A nanobody against a gamma-glutamylcyclotransferase family protein

A glutamate on one of the target's loops is the most distinctive residue of this site: in the starting complex, arginine, serine and leucine side chains of the binder all converge on it. The target is a gamma-glutamylcyclotransferase family protein, and the binder is a 113-residue nanobody (VHH). All structures and binding effects described here are model predictions, and experiments might show something different.

Target sequence: MHHVFVYGTLRKEQTNAHYMQSAICIADKAWTYGKLFDTNEGYPAMTYSSEEKVYGEVYEVNDDILSKLDELEEYTGNAETDLYDRITQTVYVADREIEAYVYLAQDKNMLKKVIISGDWLKYQQGK

Starting nanobody: DVQLQASGGGSVQAGGSLRLSCVASQNISDFVSMGWYRQVPGSQRERVALIRGGFKAYAGSVEGRFTISRDNAKNSIYLQMNNLKPEDSAVYYCRALDFNTYWGQGTQVTVSS

In silico complex, binder last:
Amino acid sequence: MHHVFVYGTLRKEQTNAHYMQSAICIADKAWTYGKLFDTNEGYPAMTYSSEEKVYGEVYEVNDDILSKLDELEEYTGNAETDLYDRITQTVYVADREIEAYVYLAQDKNMLKKVIISGDWLKYQQGK
Amino acid sequence: DVQLQASGGGSVQAGGSLRLSCVASQNISDFVSMGWYRQVPGSQRERVALIRGGFKAYAGSVEGRFTISRDNAKNSIYLQMNNLKPEDSAVYYCRALDFNTYWGQGTQVTVSS
């Protein structure tokens, strides 16, 4: 079993939420250090930042779900062709910390517009 | 239920061009992404080109020579392959992703020196 932090289309009621249908949501209000961007293609991407926050959710997933998430994010472990990199990072949930996978932008050409709030859902509501 | 029909392979001399086509049985705007992969016998299948919304990405070995494109009205993606080299010889596969991964039948590309 793995923990995954999701901050974009995989979140509840978002376009790819069905990927998480059989996963267990263990935190519906979480954040991690990062900077969030709109790709202008209907989905976000984040980079690491020690000063900014990205908000999202944490799920517990099995190997089968993780494999489908890697396919969705075009992650293979080859930096030359991957869109996203999957790394382990501390995620903060109320009064605890969880080590979770996070998908970070690998291809920097995706990073079009900064989302200052760090929250894809709030950003979508303001559109 | 999704079917992908790849075509346009063939034999060309080095420096030549080919254009691959992949026709889907459904509206391709419903896919998260589509792409082209290639495989030589005894090797792993490798990603050559990717289209995801308006975003395009290429393997370094083909960048500047290959162009992926999409025509939603024809439910098709294409791979324009220019300045072909013998090392581009492979079976080329079309791929689509919506939650499931779908593969087309391969089309052989052979580049002779």

Residues are numbered sequentially along each chain, without an antibody numbering scheme. The glutamate is the target's Glu74. The nanobody's CDR2 lies against target loops bearing Glu41, Tyr43, Leu83 and Asp107, and reaches the helical Asn109 and Met110. Its CDR3 meets the target's helical His18, Tyr19, Lys68 and Glu71, while Val32 in CDR1 rests on Leu72. From the nanobody framework, Arg47 forms salt bridges with the target's Glu74 and Asp82 and also contacts Thr81.

Each variant carries one nanobody mutation and is compared with the incumbent, the best design up to that point. The starting nanobody is the first incumbent.

R52Y replaces a CDR2 arginine that lies against the target's Tyr43 and hydrogen-bonds to the backbone of Leu72. The mutation is predicted to be tolerated, with no clear gain, and the incumbent stays. Tyrosine keeps both interactions and adds contact with the target's Leu72, Glu74 and Leu83. The positive charge therefore seems dispensable here, and touching more of the target is not in itself an improvement.

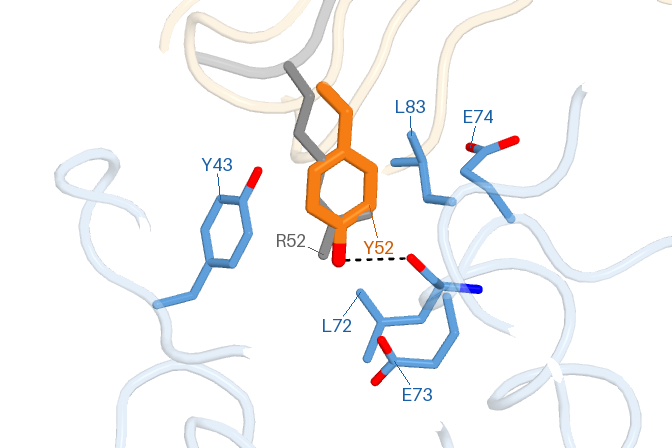
R52Y beside the target's Tyr43, Leu72, Glu74 and Leu83, with the old side chain in gray, the new one in orange and target residues in blue. Throughout, dashed lines are the polar contacts of just the one model drawn; the discussion ignores those that don't recur across predictions.

In CDR3, L97M changes a leucine that rests against the target's Glu71. Predicted binding is about the same, so leucine is retained. Methionine reaches the target's Leu72 as well as Glu71, but the nanobody loses the hydrogen bond from Ser33 to Glu74 and the packing of Arg47 against Thr81. A flexible aliphatic chain apparently fits this space, with gains and losses that may cancel.

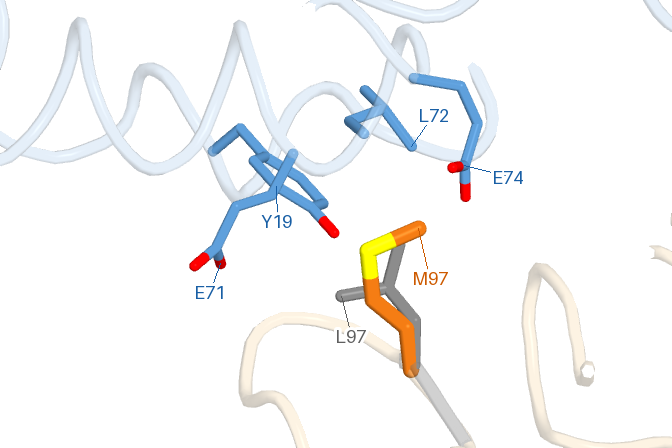
L97M with the target's Tyr19, Glu71, Leu72 and Glu74.

R95I puts isoleucine in place of the CDR3 arginine that forms a salt bridge with the target's Glu74. This variant is a far poorer predicted binder and is dropped. It cannot be placed on the target with confidence, so there are no new contacts to interpret. A short hydrocarbon cannot pair with a carboxylate, and the likely cost is leaving Glu74 partly enclosed without this neutralizing partner.

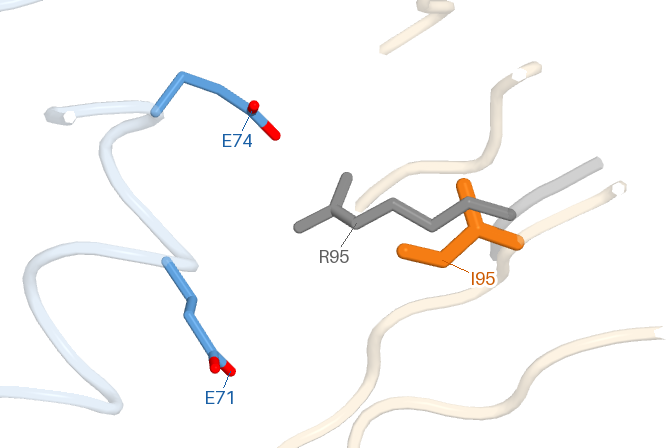
R95I near the target's Glu71 and Glu74.

Nanobody Phe55, in CDR2, lies across the target's Leu83, Asp107, Asn109 and Met110, and F55Q exchanges it for glutamine. The mutation is expected to reduce affinity and is not kept. The modelled complex becomes uncertain. Glutamine can form hydrogen bonds, but it may be too flexible to replace a flat ring on this partly greasy, partly polar patch.

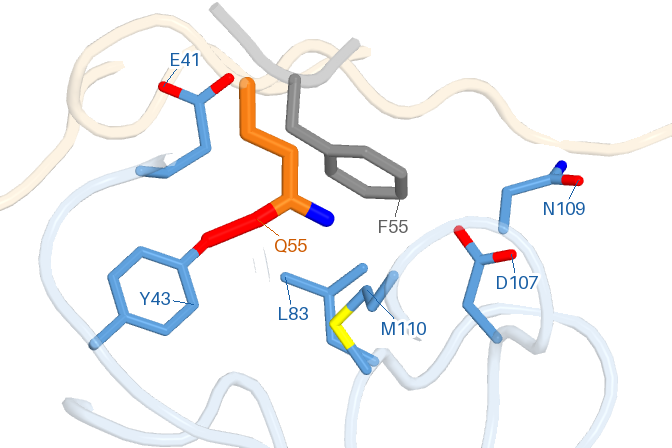
F55Q and the target's Leu83, Asp107, Asn109 and Met110.

F99S shortens the CDR3 phenylalanine that nestles among the target's His18, Tyr19 and Lys68, and whose backbone hydrogen-bonds to Lys68. Predicted binding is much weaker, and the incumbent stands. No reliable binding arrangement emerges. Serine could in principle keep the backbone bond, so the loss probably comes from removing a large nonpolar surface between the target's rings and the lysine's hydrocarbon stem.

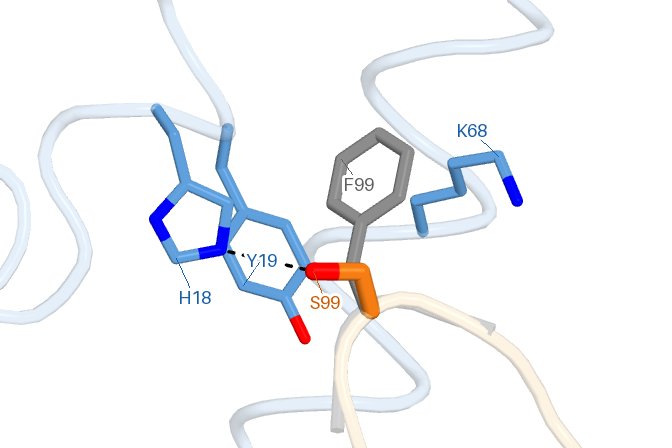
F99S with the target's His18, Tyr19 and Lys68.

F99T offers threonine to the same His18, Tyr19 and Lys68 cluster on the target. It is predicted to be damaging, though less severely than serine, and is discarded. Its position on the target is again unresolved. The extra methyl group may recover a little nonpolar surface, but threonine has little of the ring's reach.

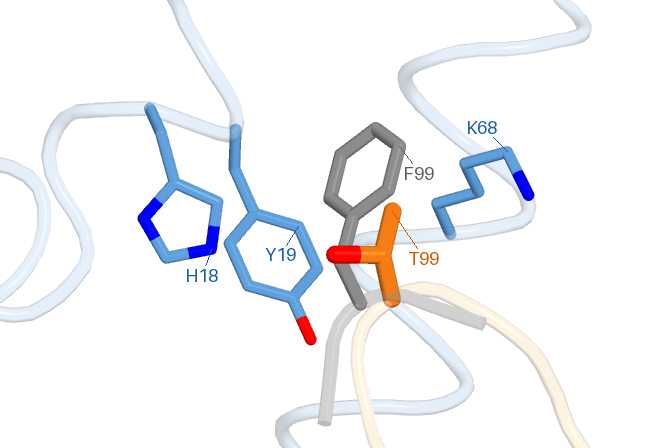
F99T facing the target's His18, Tyr19 and Lys68.

With F99Q, a longer polar side chain takes the ring's place next to those target residues. This is expected to hurt, and Phe99 remains. The prediction does not settle on a trustworthy complex. Together with serine and threonine, glutamine suggests that length and hydrogen-bonding ability are no substitute for a broad hydrophobic face at this spot.

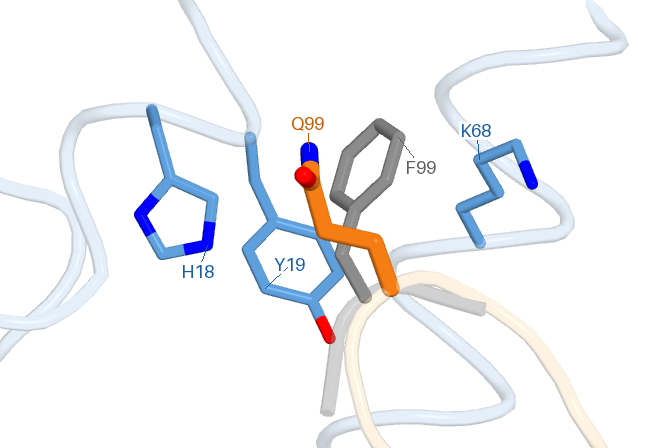
F99Q alongside the target's His18, Tyr19 and Lys68.

G53L adds a side chain to a CDR2 glycine that only grazes the target's Glu41. The variant is an equally good predicted binder, near enough, and does not displace the incumbent. Leucine settles against the target's Tyr43, and nanobody Arg52 gains a salt bridge with the target's Glu73. There appears to be room for a side chain here, although these added contacts bring no evident benefit.

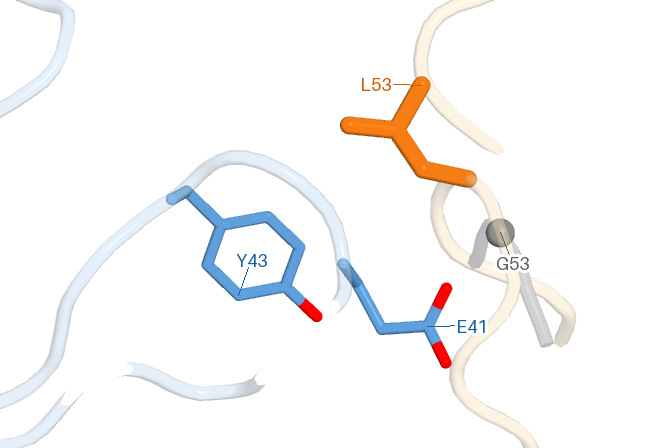
G53L near the target's Glu41 and Tyr43.

L97W brings tryptophan to the CDR3 position where leucine touches the target's Glu71. It is expected to reduce affinity sharply and is set aside. No dependable complex is obtained. Since methionine is tolerated, a reasonable inference is that the space beside this target helix accepts a pliable chain but not a wide, rigid ring system.

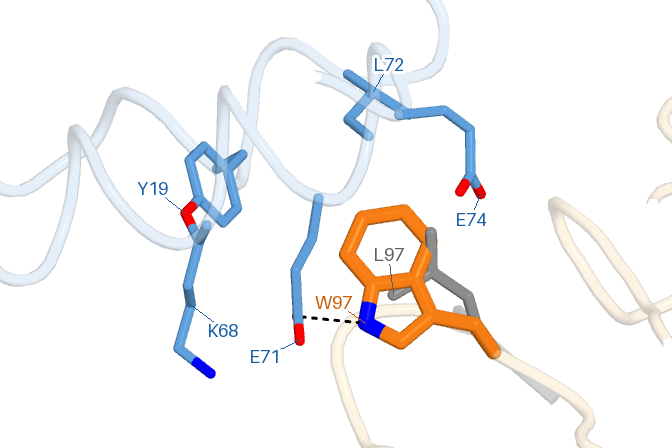
L97W among the target's Tyr19, Lys68, Glu71, Leu72 and Glu74.

At the start of CDR2, Leu50 sits against the target's Glu74 and Leu83, and L50W enlarges it. The mutation is predicted to be highly damaging, so the incumbent is unchanged. How this variant would dock is unclear. Leucine seems to fit closely between its partners, and tryptophan may crowd them or disturb the salt bridges around Glu74.

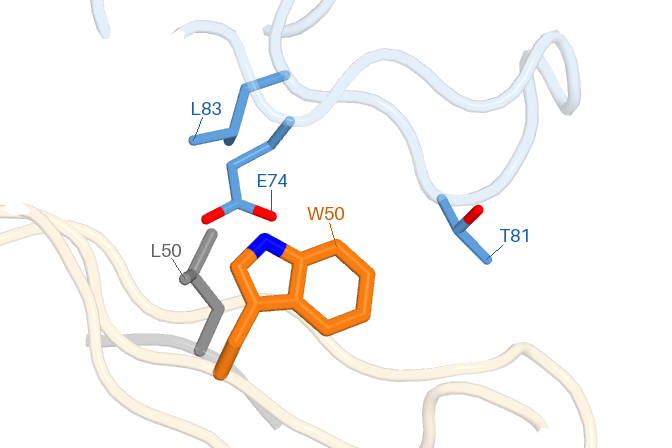
L50W with the target's Glu74, Thr81 and Leu83.

L97H swaps the leucine next to the target's Glu71 for histidine. Predicted binding is far weaker, and the mutation is rejected. The model has no firm placement for the nanobody. Histidine is much smaller than tryptophan, so bulk alone is an unlikely explanation for both results. The position seems to prefer aliphatic chains to rings, even beside an acidic residue.

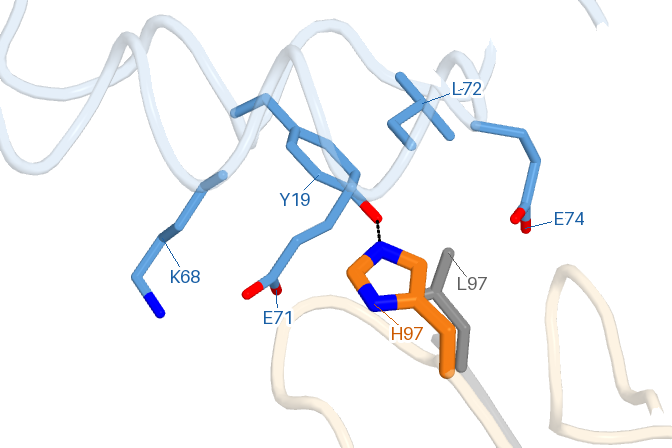
L97H and the target's Tyr19, Lys68, Glu71, Leu72 and Glu74.

L50V trims the leucine that contacts the target's Glu74 and Leu83 by one carbon. This is expected to hurt badly, and Leu50 stays. The predicted complex is too uncertain to inspect. Valine is shorter and branches closer to the backbone, so it may fall short of Leu83. With both a larger and a smaller residue faring poorly, shape appears to matter here as well as hydrophobicity.

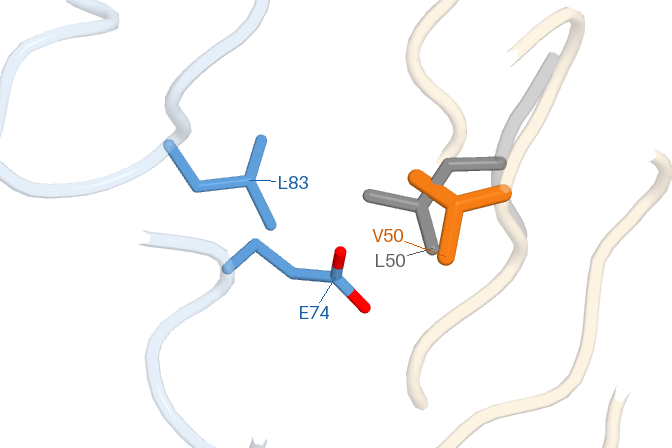
L50V beside the target's Glu74 and Leu83.

In CDR1, S33T adds a methyl group to the serine that hydrogen-bonds to the target's Glu74. The mutation is predicted to be advantageous, and this variant becomes the incumbent. Threonine gives up the hydrogen bond and only brushes Glu74, while nanobody Arg52 gains a salt bridge with the target's Glu73. That bridge also appears with G53L, to no benefit, so the contacts do not readily explain the gain. The branched side chain may help steady the nanobody's binding surface.

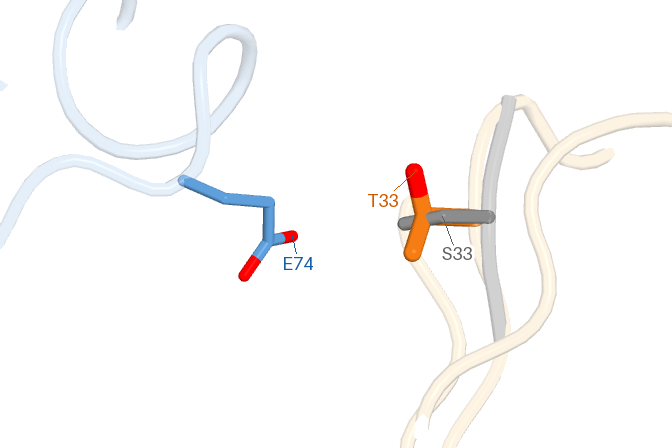
S33T next to the target's Glu74.

F55M is made on the new incumbent, in which Phe55 touches the target's Leu83, Asn109 and Met110. The result is a poorer predicted binder and is not carried forward. Methionine keeps Leu83 and picks up the target's Glu41, but loses Asn109 and Met110. Nanobody Arg47 gains packing against Glu74 and regains its salt bridge with Asp82, without rescuing the variant. As with glutamine, a flexible chain seems a poor replacement for the ring.

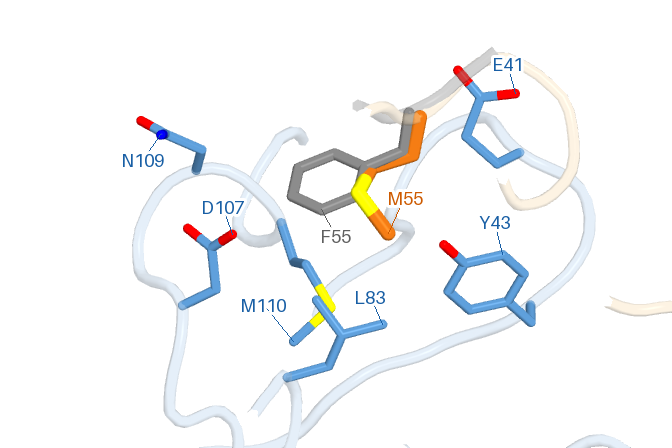
F55M with the target's Glu41, Leu83, Asn109 and Met110.

F55H places histidine where that phenylalanine meets the target's Leu83, Asn109 and Met110. Predicted binding is stronger, and the mutation joins S33T in the incumbent. Histidine leaves Leu83 but stays against Asn109 and Met110, and it hydrogen-bonds to the target's Asp107. The bridge from nanobody Arg47 to Asp82 returns too, though it also does so with methionine. The likelier advantage is a ring that keeps a flat shape while offering a polar nitrogen to the aspartate.

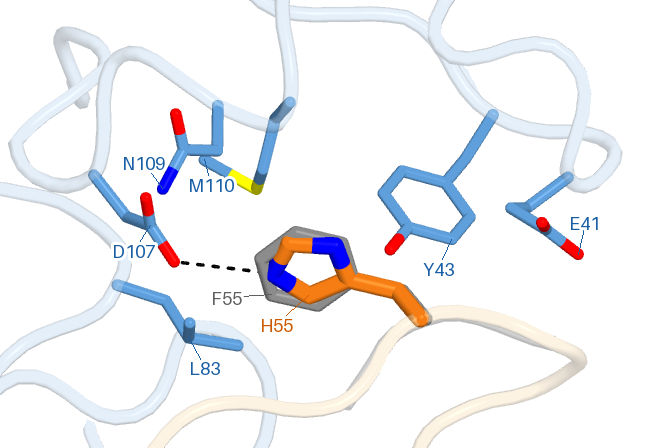
F55H with the target's Leu83, Asp107, Asn109 and Met110.

R52H alters the CDR2 arginine, which now contacts the target's Tyr43, hydrogen-bonds to the Leu72 backbone and pairs with Glu73. It is expected to enhance affinity and is adopted, making the incumbent S33T/R52H/F55H. Histidine gives up the Leu72 and Glu73 interactions and lies against the target's Tyr43 and Leu83, with its backbone hydrogen-bonded to Tyr43. A compact polar ring may suit this space better than a long charged chain. Tyrosine's neutral result, albeit in the starting design, suggests that aromaticity alone is not enough.

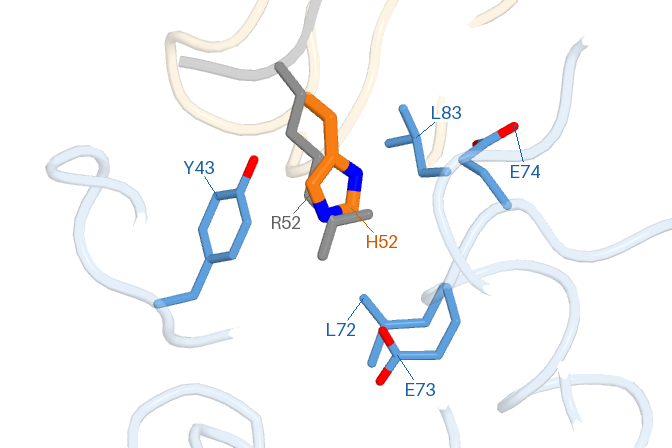
R52H among the target's Tyr43, Leu72, Glu73 and Leu83.

H52L then replaces that histidine, which sits against the target's Tyr43 and Leu83, with a nonpolar residue of similar size. The variant is a much poorer predicted binder, and His52 is kept. Leucine touches the same residues and preserves the backbone hydrogen bond, so the contacts do not account for the drop. Arginine, tyrosine and histidine all have a flat, polar group that leucine lacks, which may be what this position needs.

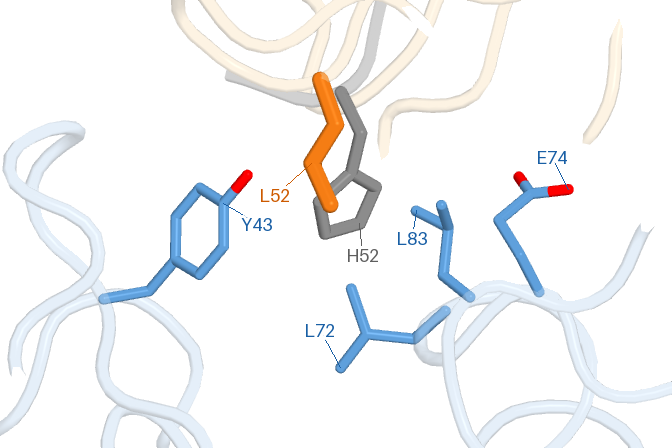
H52L against the target's Tyr43 and Leu83.

G53Y introduces tyrosine at the CDR2 glycine, which in the incumbent makes only slight contact with the target's Tyr43. This is expected to help, and the incumbent becomes S33T/R52H/G53Y/F55H. The new ring lies against Tyr43, and the residue hydrogen-bonds to the target's Asn16. Elsewhere on the nanobody, Thr33 closes in on Glu74, Arg47 loses a hydrogen bond to Thr81, and His52 loses its backbone bond to Tyr43. Leucine also reaches Tyr43 without a gain, so the aromatic face or the bond to Asn16 may make the difference, although the two variants have different backgrounds.

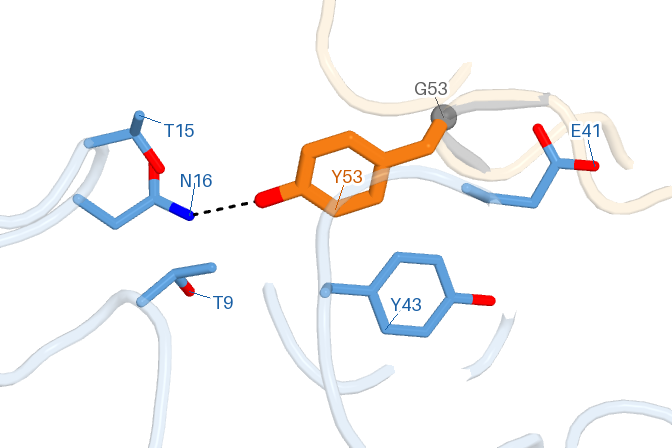
G53Y with the target's Thr9, Thr15, Asn16, Glu41 and Tyr43.

T33K puts lysine in place of the CDR1 threonine that rests on the target's Glu74. It is predicted to be severely damaging and is not retained. No credible bound arrangement is found. A positive charge might seem a good match for glutamate, but nanobody Arg47 and Arg95 already pair with it. A long cation probably crowds a space suited to serine or threonine and may be repelled by those arginines.

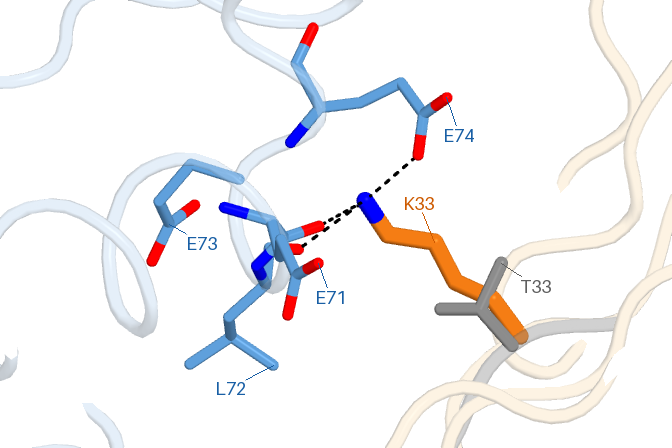
T33K near the target's Glu71, Leu72, Glu73 and Glu74.

The best design overall is S33T/R52H/G53Y/F55H. Its predicted binding is much stronger than that of the starting nanobody, and its interface is modelled with confidence.

Final nanobody: DVQLQASGGGSVQAGGSLRLSCVASQNISDFVTMGWYRQVPGSQRERVALIHYGHKAYAGSVEGRFTISRDNAKNSIYLQMNNLKPEDSAVYYCRALDFNTYWGQGTQVTVSS

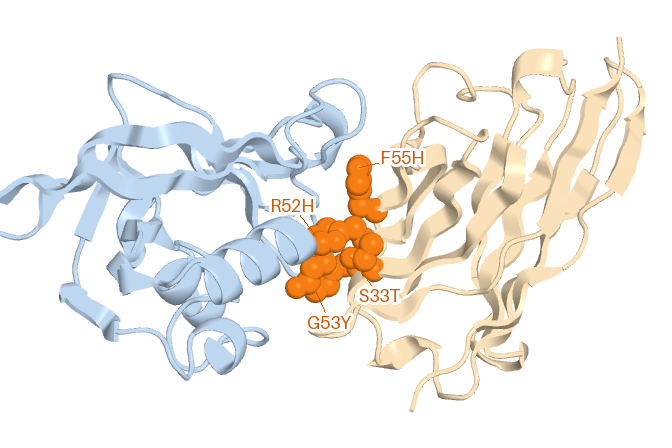
The whole final complex, with the target in pale blue, the nanobody in pale orange and the side chains that differ from the start as orange spheres.

The predictions favor a binder that surrounds the target's Glu74 with well-fitted partners: arginine at nanobody position 95 for the salt bridge, leucine at 50 and a small residue, preferably threonine, at 33. Nanobody Arg47 also bridges Glu74 and Asp82, though no variant tests it. On the target's helices, the predictions favor phenylalanine at nanobody position 99 against His18, Tyr19 and Lys68, and leucine or methionine at 97 against Glu71. In CDR2 they favor rings bearing polar groups: histidine at 52 against the target's Tyr43 and Leu83, tyrosine at 53 reaching Tyr43 and Asn16, and histidine at 55 meeting Asp107, Asn109 and Met110.

On the nanobody, the predictions argue against losing the charge at 95, adding a long cation at 33, resizing the leucine at 50, placing rings at 97 and substituting non-aromatic polar residues at 99. They also disfavor leucine at 52 and flexible chains at 55. Throughout, they favor matching each patch in shape and polarity over simply adding contacts.